# Nanobody design against a helix-hairpin-helix domain-containing protein

The target is a helix-hairpin-helix domain-containing protein from Actinomadura rubrisoli.

Target sequence: MVARRSSRRAEARQLAAADPMSAKQLGIGRRDLPGRSYDDGGLIDVNRVPAEIFTHFSGVTAEKAAHVIAVRTSLGGAFSSVEELMAMVELPPDLLDEVAEYAIIIR

Starting nanobody, numbered sequentially along the chain: EVQLVESGGGLVQAGGSLGLSCSASGLTFSSYAMGWYRQAPGKQREFVARISTDGTTYYADTVKGRFTISRDNAKNTVYLQMNSLKPEDTAVYYCSSTDSKYNFYWGQGTLVTVSS

Here is the predicted structure of the unmutated complex.
């Protein structure tokens, strides 16, 4: 991922914090959706994407991605933080920087 | 039936320390990841800490460096050592357990009050 995209991620996070409804309408974090016009820098909305998108994180297998969805469901459909996702799915602690860089939770 | 029972809650001054325990029964303890959540009045329950079956620990950002989770498989007990307590740490603390089929089990909770 290129350095210019990190600026896009920061902008998208600011928009999502200020106006969650607009962020959702723009498809921020929805790598799974075609035809998005807003460049969010590659953010992943961990509460809305299907299992396959989680395999985009380094070393996450399809089996682990299915585990993410099962845990999300058991938590009532939503992770409340990146730390909860890491902990409950038991992703390797080494992945925290990558997950924190790309994951977004939109209220 | 899985039962989780928390103890050790109480009133403590800001800057102080408190240790929580959770005794588990009705399960093969070493096969379960154990954790702590908390819920302050009027707020949603939030993740605090988790220890996996292999001993890997995870913490919420708001407690890193201040709280330590540990487990003693011989005693079927998980612990939460809380240091440098702040009024914002005031909450009911819940022990949690997760099996390999993603079923969650919860204790009744123990109240921690941190006065300023």
């Amino acid at each position: 991922m290129v350095a210019r995209r990190s600026s896009r991620r920061a902008e998208a996070r600011q928009l999502a914090a200020a106006d969650p409804m607009s962020a959702k309408q723009l498809g921020i974090g929805r790598r799974d959706l075609p035809g998005r016009s807003y460049d969010d820098g590659g953010l992943i909305d961990v509460n809305r994407v299907p299992a396959e998108i989680f395999t985009h994180f380094s070393g996450v297998t399809a089996e682990k991605a299915a585990h993410v969805i099962a845990v999300r469901t058991s938590l009532g459909g939503a992770f409340s933080s990146v730390e909860e996702l890491m902990a409950m799915v038991e992703l390797p602690p080494d992945l925290l920087d990558e997950v924190a860089e790309y994951a977004i939770i939109i209220r | 039936e899985v039962q989780l029972v928390e103890s050790g809650g109480g009133l403590v001054q800001a800057g102080g320390s408190l240790g929580l325990s959770c005794s588990a029964s009705g399960l093969t303890f070493s096969s379960y990841a154990m954790g702590w959540y908390r819920q302050a009045p009027g707020k949603q329950r939030e993740f605090v800490a988790r220890i996996s079956t292999d001993g890997t620990t995870y913490y919420a950002d708001t407690v890193k460096g201040r709280f330590t989770i540990s487990r003693d498989n011989a005693k079927n007990t998980v612990y939460l050592q809380m240091n440098s307590l702040k009024p914002e740490d005031t909450a009911v603390y819940y022990c949690s357990s997760t099996d390999s089929k993603y079923n969650f089990y919860w204790g009744q909770g123990t109240l921690v009050t941190v006065s300023s």

All structures and outcomes here come from computer prediction, and none has been measured.

## Round 1: R50M/S52N

R50M/S52N gives far lower predicted affinity than the starting design, which is kept. In the binder's CDR2, R50 forms a salt bridge with target E90, hydrogen bonds to the backbone of A87 and packs against A87 and M88, while S52 only grazes E90. The variant has no reliable pose. Methionine cannot supply arginine's polar contacts, a plausible cost, though S52N may also contribute.

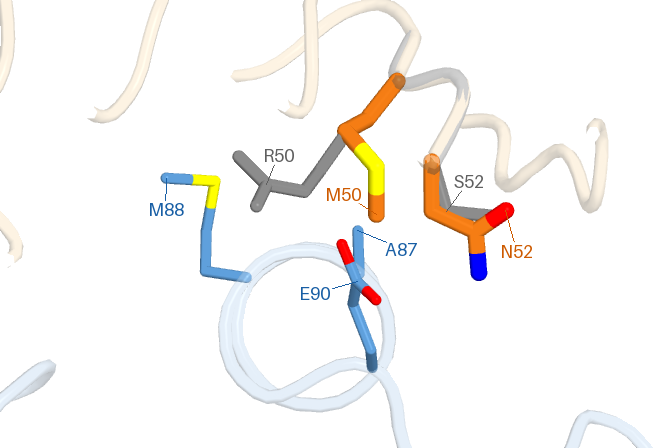
R50M/S52N overlaid on the earlier pose near target A87, M88 and E90, with old side chains gray, new ones orange and target residues blue. These views use one predicted model apiece and draw its polar contacts as dashes; the text goes by what most predictions agree on, which may be fewer bonds.

## Round 2: R50F/T56F

Predicted affinity is far lower with R50F/T56F, and the pair is discarded. Phenylalanine at binder position 50 offers no charge to target E90 and no donor to the A87 backbone. At 56, also in CDR2, a large ring replaces a threonine resting on target P93. No dependable placement emerges to show which matters more.

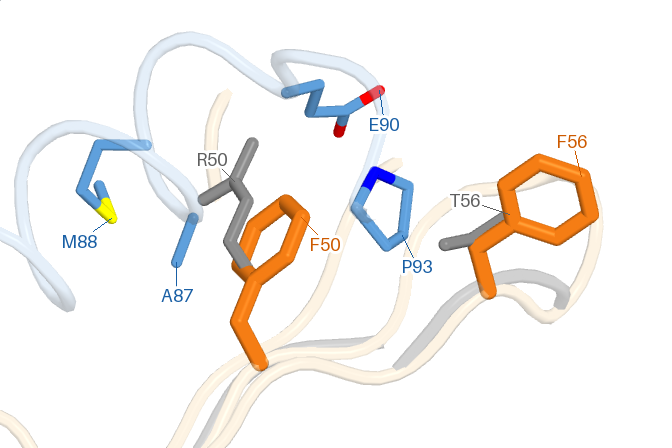
R50F/T56F overlaid on the earlier pose beside target A87, M88, E90 and P93.

## Round 3: Y58V/Y102W

Y58V/Y102W leaves predicted affinity far lower, so the starting design stays. Binder Y58, in CDR2, lies against target M86, A87 and E90 and hydrogen bonds to the L91 backbone. Y102, in CDR3, packs on target H67 and A70 and bonds through its backbone to S74. Valine may be too short to replace Y58, but the variant's pose is too uncertain to confirm this.

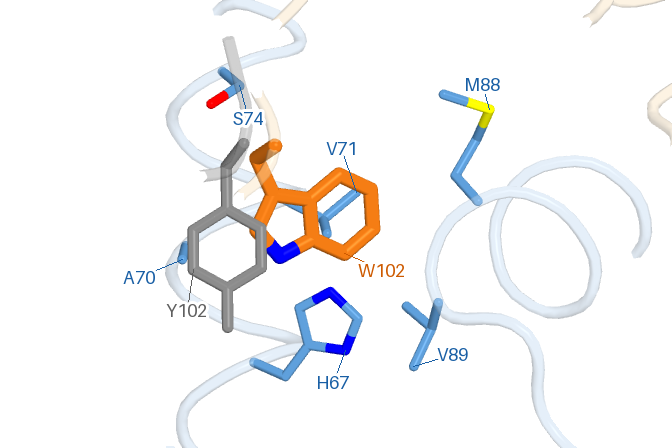
Y102W overlaid on the earlier pose near target H67, A70, V71 and S74.

## Round 4: S52M/Y102M

With S52M/Y102M, predicted affinity is again far lower, and neither change is kept. A long nonpolar side chain replaces the binder's small serine at the edge of target E90, and a flexible one replaces the ring against H67 and A70. The variant cannot be placed with confidence, so the cause stays open.

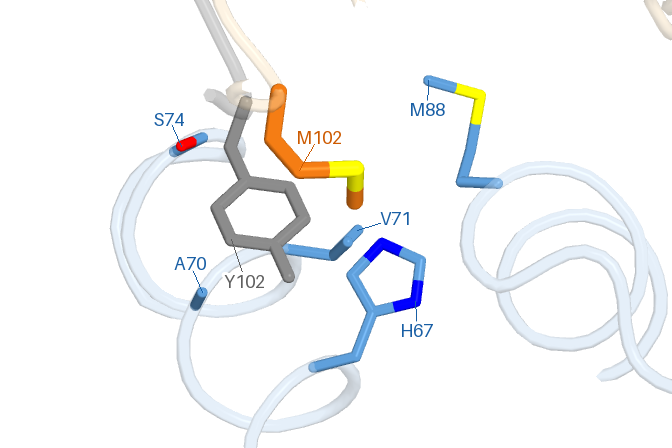
Y102M overlaid on the earlier pose near target H67, A70, V71, S74 and M88.

## Round 5: Y59M/F104N

Y59M/F104N has higher predicted affinity and becomes the best design so far. In the binder's CDR3, F104 packs on target S74, L75 and M88, whereas N104 hydrogen bonds to the S74 backbone. Nearby, binder Y102 loses its backbone bond to S74 and now hydrogen bonds to H67 while packing on H67, A70 and V71. CDR2 position 59 only brushes target E83, before and after.

A small polar residue may suit this part of the target helix better than a ring, although the effect of F104N is not separated from that of Y59M.

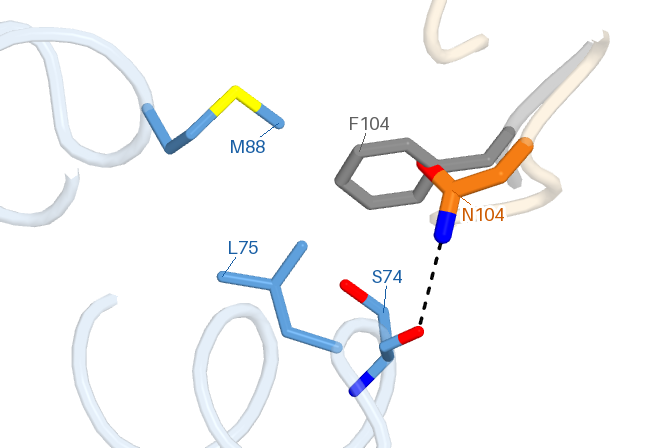
F104N beside target S74, L75 and M88.

## Round 6: R50K/Y102E

R50K/Y102E is dropped, as its predicted affinity is far lower than that of the best design so far. Lysine keeps the binder's positive charge opposite target E90, but lacks the broad guanidinium group that can reach E90 and the A87 backbone together. Glutamate at 102 brings a charge toward nonpolar target A70 and V71. Either could be harmful, and there is no trustworthy pose to decide between them.

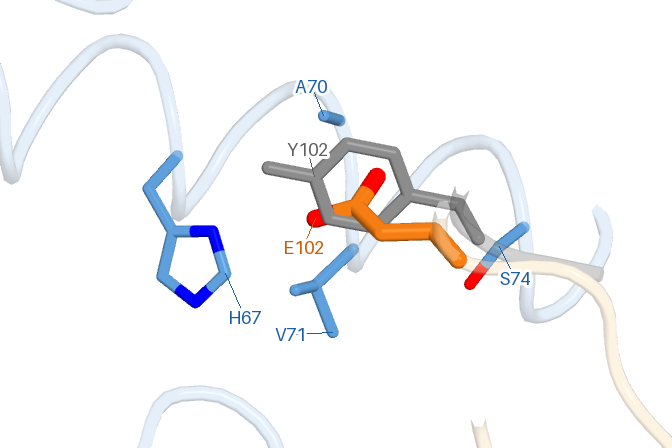
Y102E overlaid on the earlier pose near target H67, A70, V71 and S74.

## Round 7: Y58W/Y102I

The pair Y58W/Y102I yields far lower predicted affinity and is not carried forward. Both binder tyrosines combine packing with a hydrogen bond, Y58 to the target's L91 backbone and Y102 to H67. Tryptophan enlarges the first ring, and isoleucine replaces the second with a branched hydrocarbon. The variant settles into no clear pose, so contacts do not explain the loss.

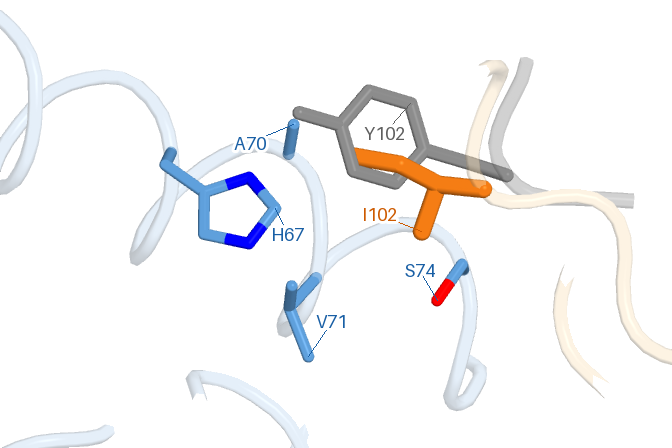
Y102I with target H67, A70, V71 and S74.

## Round 8: R50F/T56A

Predicted affinity comes out far lower for R50F/T56A, which is set aside. The binder gives up arginine's salt bridge to target E90 and bond to the A87 backbone, and has less side chain to lay on P93. Its placement is unreliable. R50F has now fared poorly with both a large and a small residue at 56, which casts suspicion on the loss of arginine.

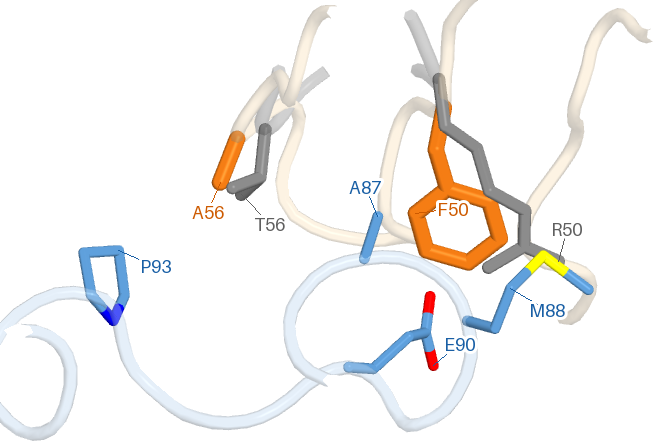
R50F/T56A with target A87, M88, E90 and P93.

## Round 9: R50Y/Y102F

For R50Y/Y102F, predicted affinity is far lower, and the best design so far is unchanged. Tyrosine at binder position 50 can donate a hydrogen bond but cannot form a salt bridge with target E90. Phenylalanine at 102 keeps the ring without the hydroxyl available to target H67. No convincing pose is found, though the result fits a need for arginine at 50.

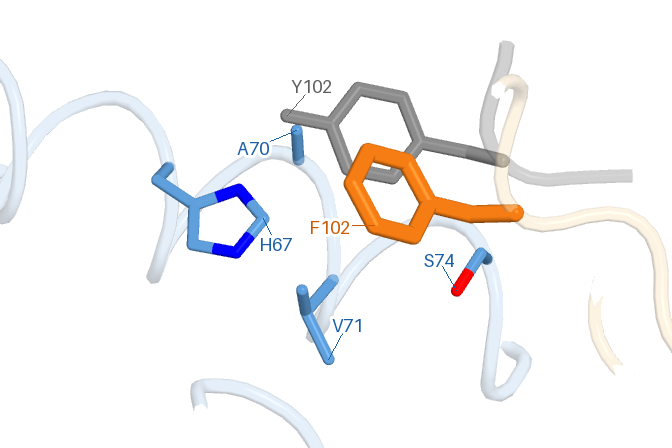
Y102F with target H67, A70, V71 and S74.

## Round 10: Y58V/Y102K

Y58V/Y102K also has far lower predicted affinity and goes no further. Valine removes the binder ring that covers target M86, A87 and E90, along with any side-chain bond to the L91 backbone. Lysine at 102 puts a charge near the hydrophobic A70 and V71. Both are plausible penalties, but the variant's position on the target is unresolved.

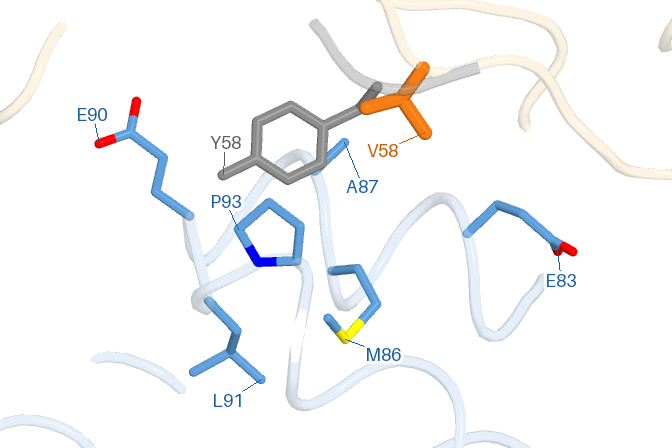
Y58V with target E83, M86, A87, E90, L91 and P93.

## Round 11: S52T/Y58W

S52T/Y58W makes predicted affinity far lower, so the round 5 design remains in place. The binder gains a methyl group at 52, where serine hardly reaches target E90, and a larger ring at 58, over M86, A87 and E90. Both changes are chemically conservative, yet no reliable pose results, and the old contacts offer no clear reason.

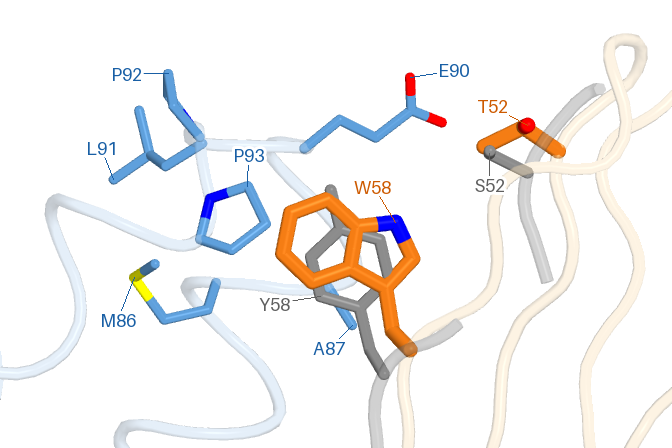
S52T/Y58W with target M86, A87, E90, L91, P92 and P93.

## Round 12: A33S/Y102I

Predicted affinity is higher with A33S/Y102I, and this is now the best design so far. In the binder's CDR1, A33 makes only marginal contact with target E90, while S33 hydrogen bonds to it. I102 gives up tyrosine's bond to target H67 but keeps the packing on H67, A70 and V71. Binder N104 shifts its hydrogen bond from the backbone of S74 to the side chain.

Serine's hydroxyl is a natural partner for a carboxylate and may account for the gain. Y102I was also part of the loss in round 7, so its effect has to be read together with the accompanying change.

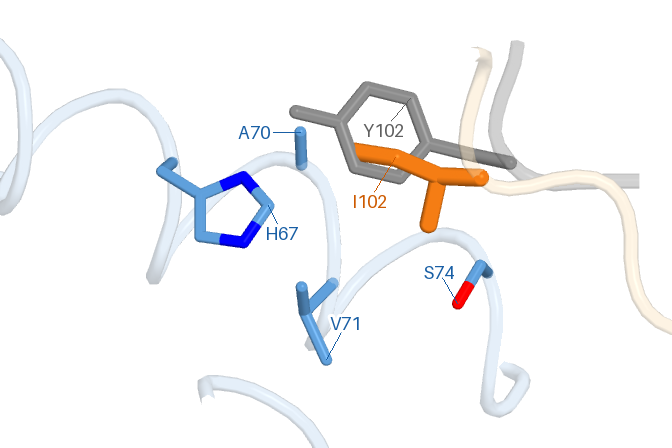
Y102I against target H67, A70, V71 and S74.

## Round 13: S33A/I102L

S33A/I102L brings far lower predicted affinity, and S33 and I102 are retained. Alanine at binder position 33 loses the hydrogen bond to target E90. Leucine at 102 still packs on A70 and V71 but no longer on H67. The binder shifts, and its N104 loses the bond to target S74. Leucine's different branching may matter, but so may the missing serine.

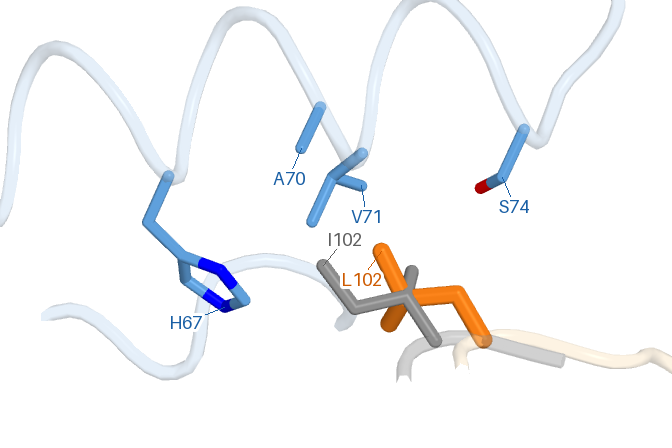
I102L with target H67, A70, V71 and S74.

## Round 14: S33A/K101S

With S33A/K101S, predicted affinity is far lower, so this pair is left behind too. Binder position 101, in CDR3, has no lasting target contact as either lysine or serine. A33 again loses the bond to target E90 and the pose moves, parting binder I102 from H67 and breaking the bond between N104 and S74.

Similar disruption in both S33A variants suggests that the serine helps hold the whole binder in position. An indirect effect of K101S on the loop remains possible.

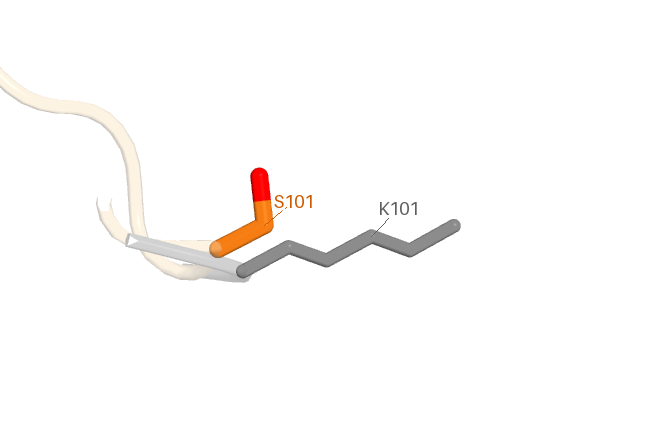
K101S, with no target residue close enough to be drawn.

## Round 15: S52A/I102G

Predicted affinity is far lower after S52A/I102G, and the round 12 design stands. Alanine removes a binder hydroxyl at the fringe of target E90. Glycine removes the entire side chain that packs on H67, A70 and V71, and may loosen CDR3. That looks like the larger sacrifice, but without a dependable pose it is only an inference.

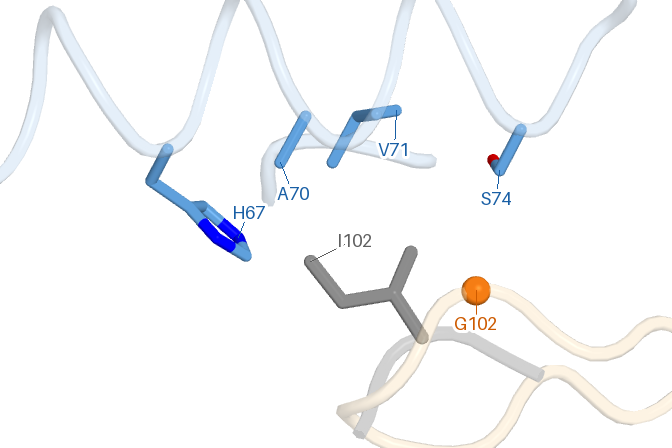
I102G overlaid on the earlier pose near target H67, A70, V71 and S74.

## Round 16: R50T/Y58H

R50T/Y58H results in far lower predicted affinity and is not adopted. Threonine at binder position 50 is short and uncharged, a poor substitute for arginine's contacts with target A87, M88 and E90. Histidine at 58 has a smaller ring than tyrosine and may not reach the L91 backbone. Both changes affect the same target patch, and the binder's placement becomes uncertain.

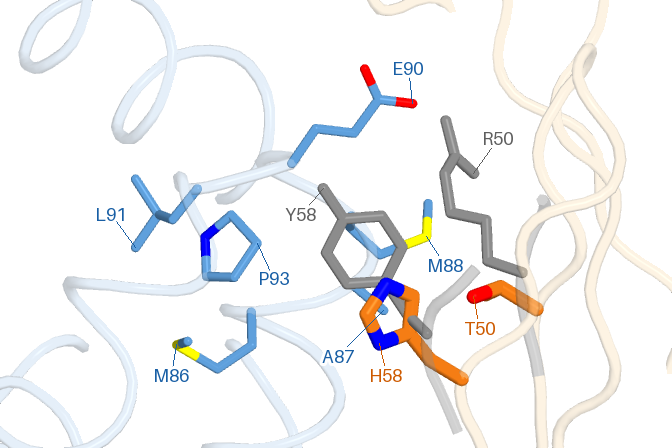
R50T/Y58H with target M86, A87, M88, E90, L91 and P93.

## Round 17: T56I/Y58W

T56I/Y58W gives higher predicted affinity and takes over as the best design so far. Binder I56 packs on target P93, as threonine did, with a wholly nonpolar side chain. W58 keeps the packing on M86, A87 and E90 and the hydrogen bond to the L91 backbone, and extends to P93 as well.

Fuller hydrophobic cover of the proline may explain the gain. Y58W accompanied large losses in rounds 7 and 11, so it may depend on I56, on the S33 now present, or on both.

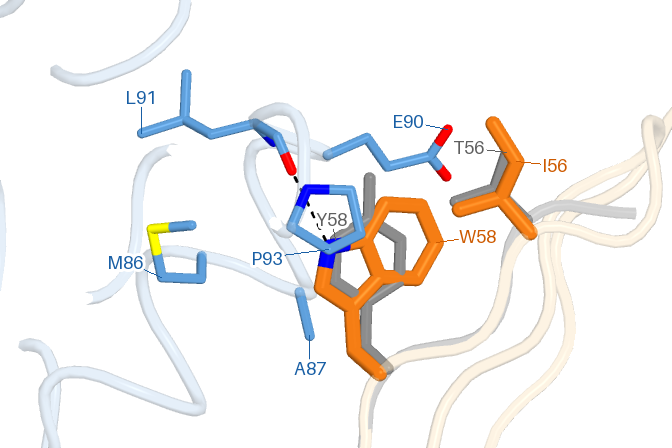
T56I/Y58W against target M86, A87, E90, L91 and P93.

## Round 18: S33T/M59Q

For S33T/M59Q, predicted affinity is far lower, and the round 17 design is kept. Threonine retains the hydroxyl that binder S33 offers target E90, but its extra methyl group may crowd the site. Glutamine replaces a methionine that only skims target E83. With no reliable pose, the loss cannot be assigned to either change.

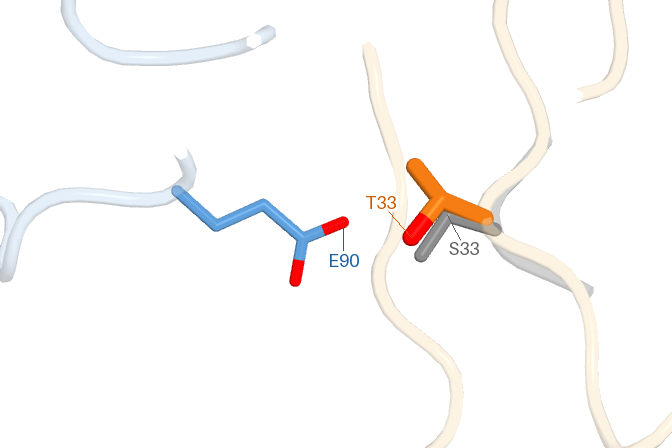
S33T overlaid on the earlier pose beside target E90.

## The final design

The best design overall is the one from round 17, which carries A33S/T56I/Y58W/Y59M/Y102I/F104N. Its predicted affinity is far higher than that of the starting nanobody, and its interface is modelled with confidence.

Final sequence: EVQLVESGGGLVQAGGSLGLSCSASGLTFSSYSMGWYRQAPGKQREFVARISTDGITWMADTVKGRFTISRDNAKNTVYLQMNSLKPEDTAVYYCSSTDSKINNYWGQGTLVTVSS

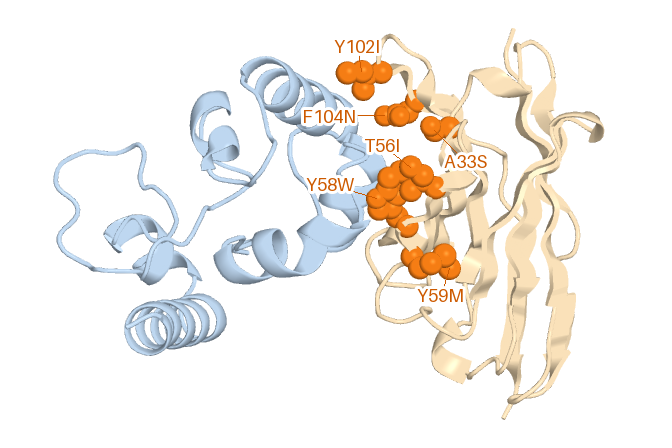
The whole final complex, with the target pale blue, the binder pale orange and side chains that differ from the start as orange spheres.

## What this target wants from a binder

The predictions favor a binder that meets target E90 with arginine at 50 and serine at 33. R50 provides the salt bridge, bonds to the A87 backbone and packs on A87 and M88, while S33 adds a small hydrogen bond donor. Next to these, the favored pair is W58 and I56: a large ring that covers M86 through P93 and bonds to the L91 backbone, with a branched hydrophobic neighbor on P93.

Along the target helix from H67 to S74, the predictions favor isoleucine at binder position 102, packing on H67, A70 and V71, and asparagine at 104, bonding to S74. The framework contributes too, with Y37 hydrogen bonding to target E84 and F47 packing on E83, E84 and A87. Binder D61 remains close to the like-charged E83. Neither it nor those two aromatic residues were varied.

The predictions argue against replacing R50, even with lysine, against losing S33 or altering S52, against smaller residues at 58, and against charge or glycine at 102. Every change was tried as part of a pair, so these preferences belong to combinations. Y58W and Y102I give far lower predicted affinity together in round 7, yet both are in the final design.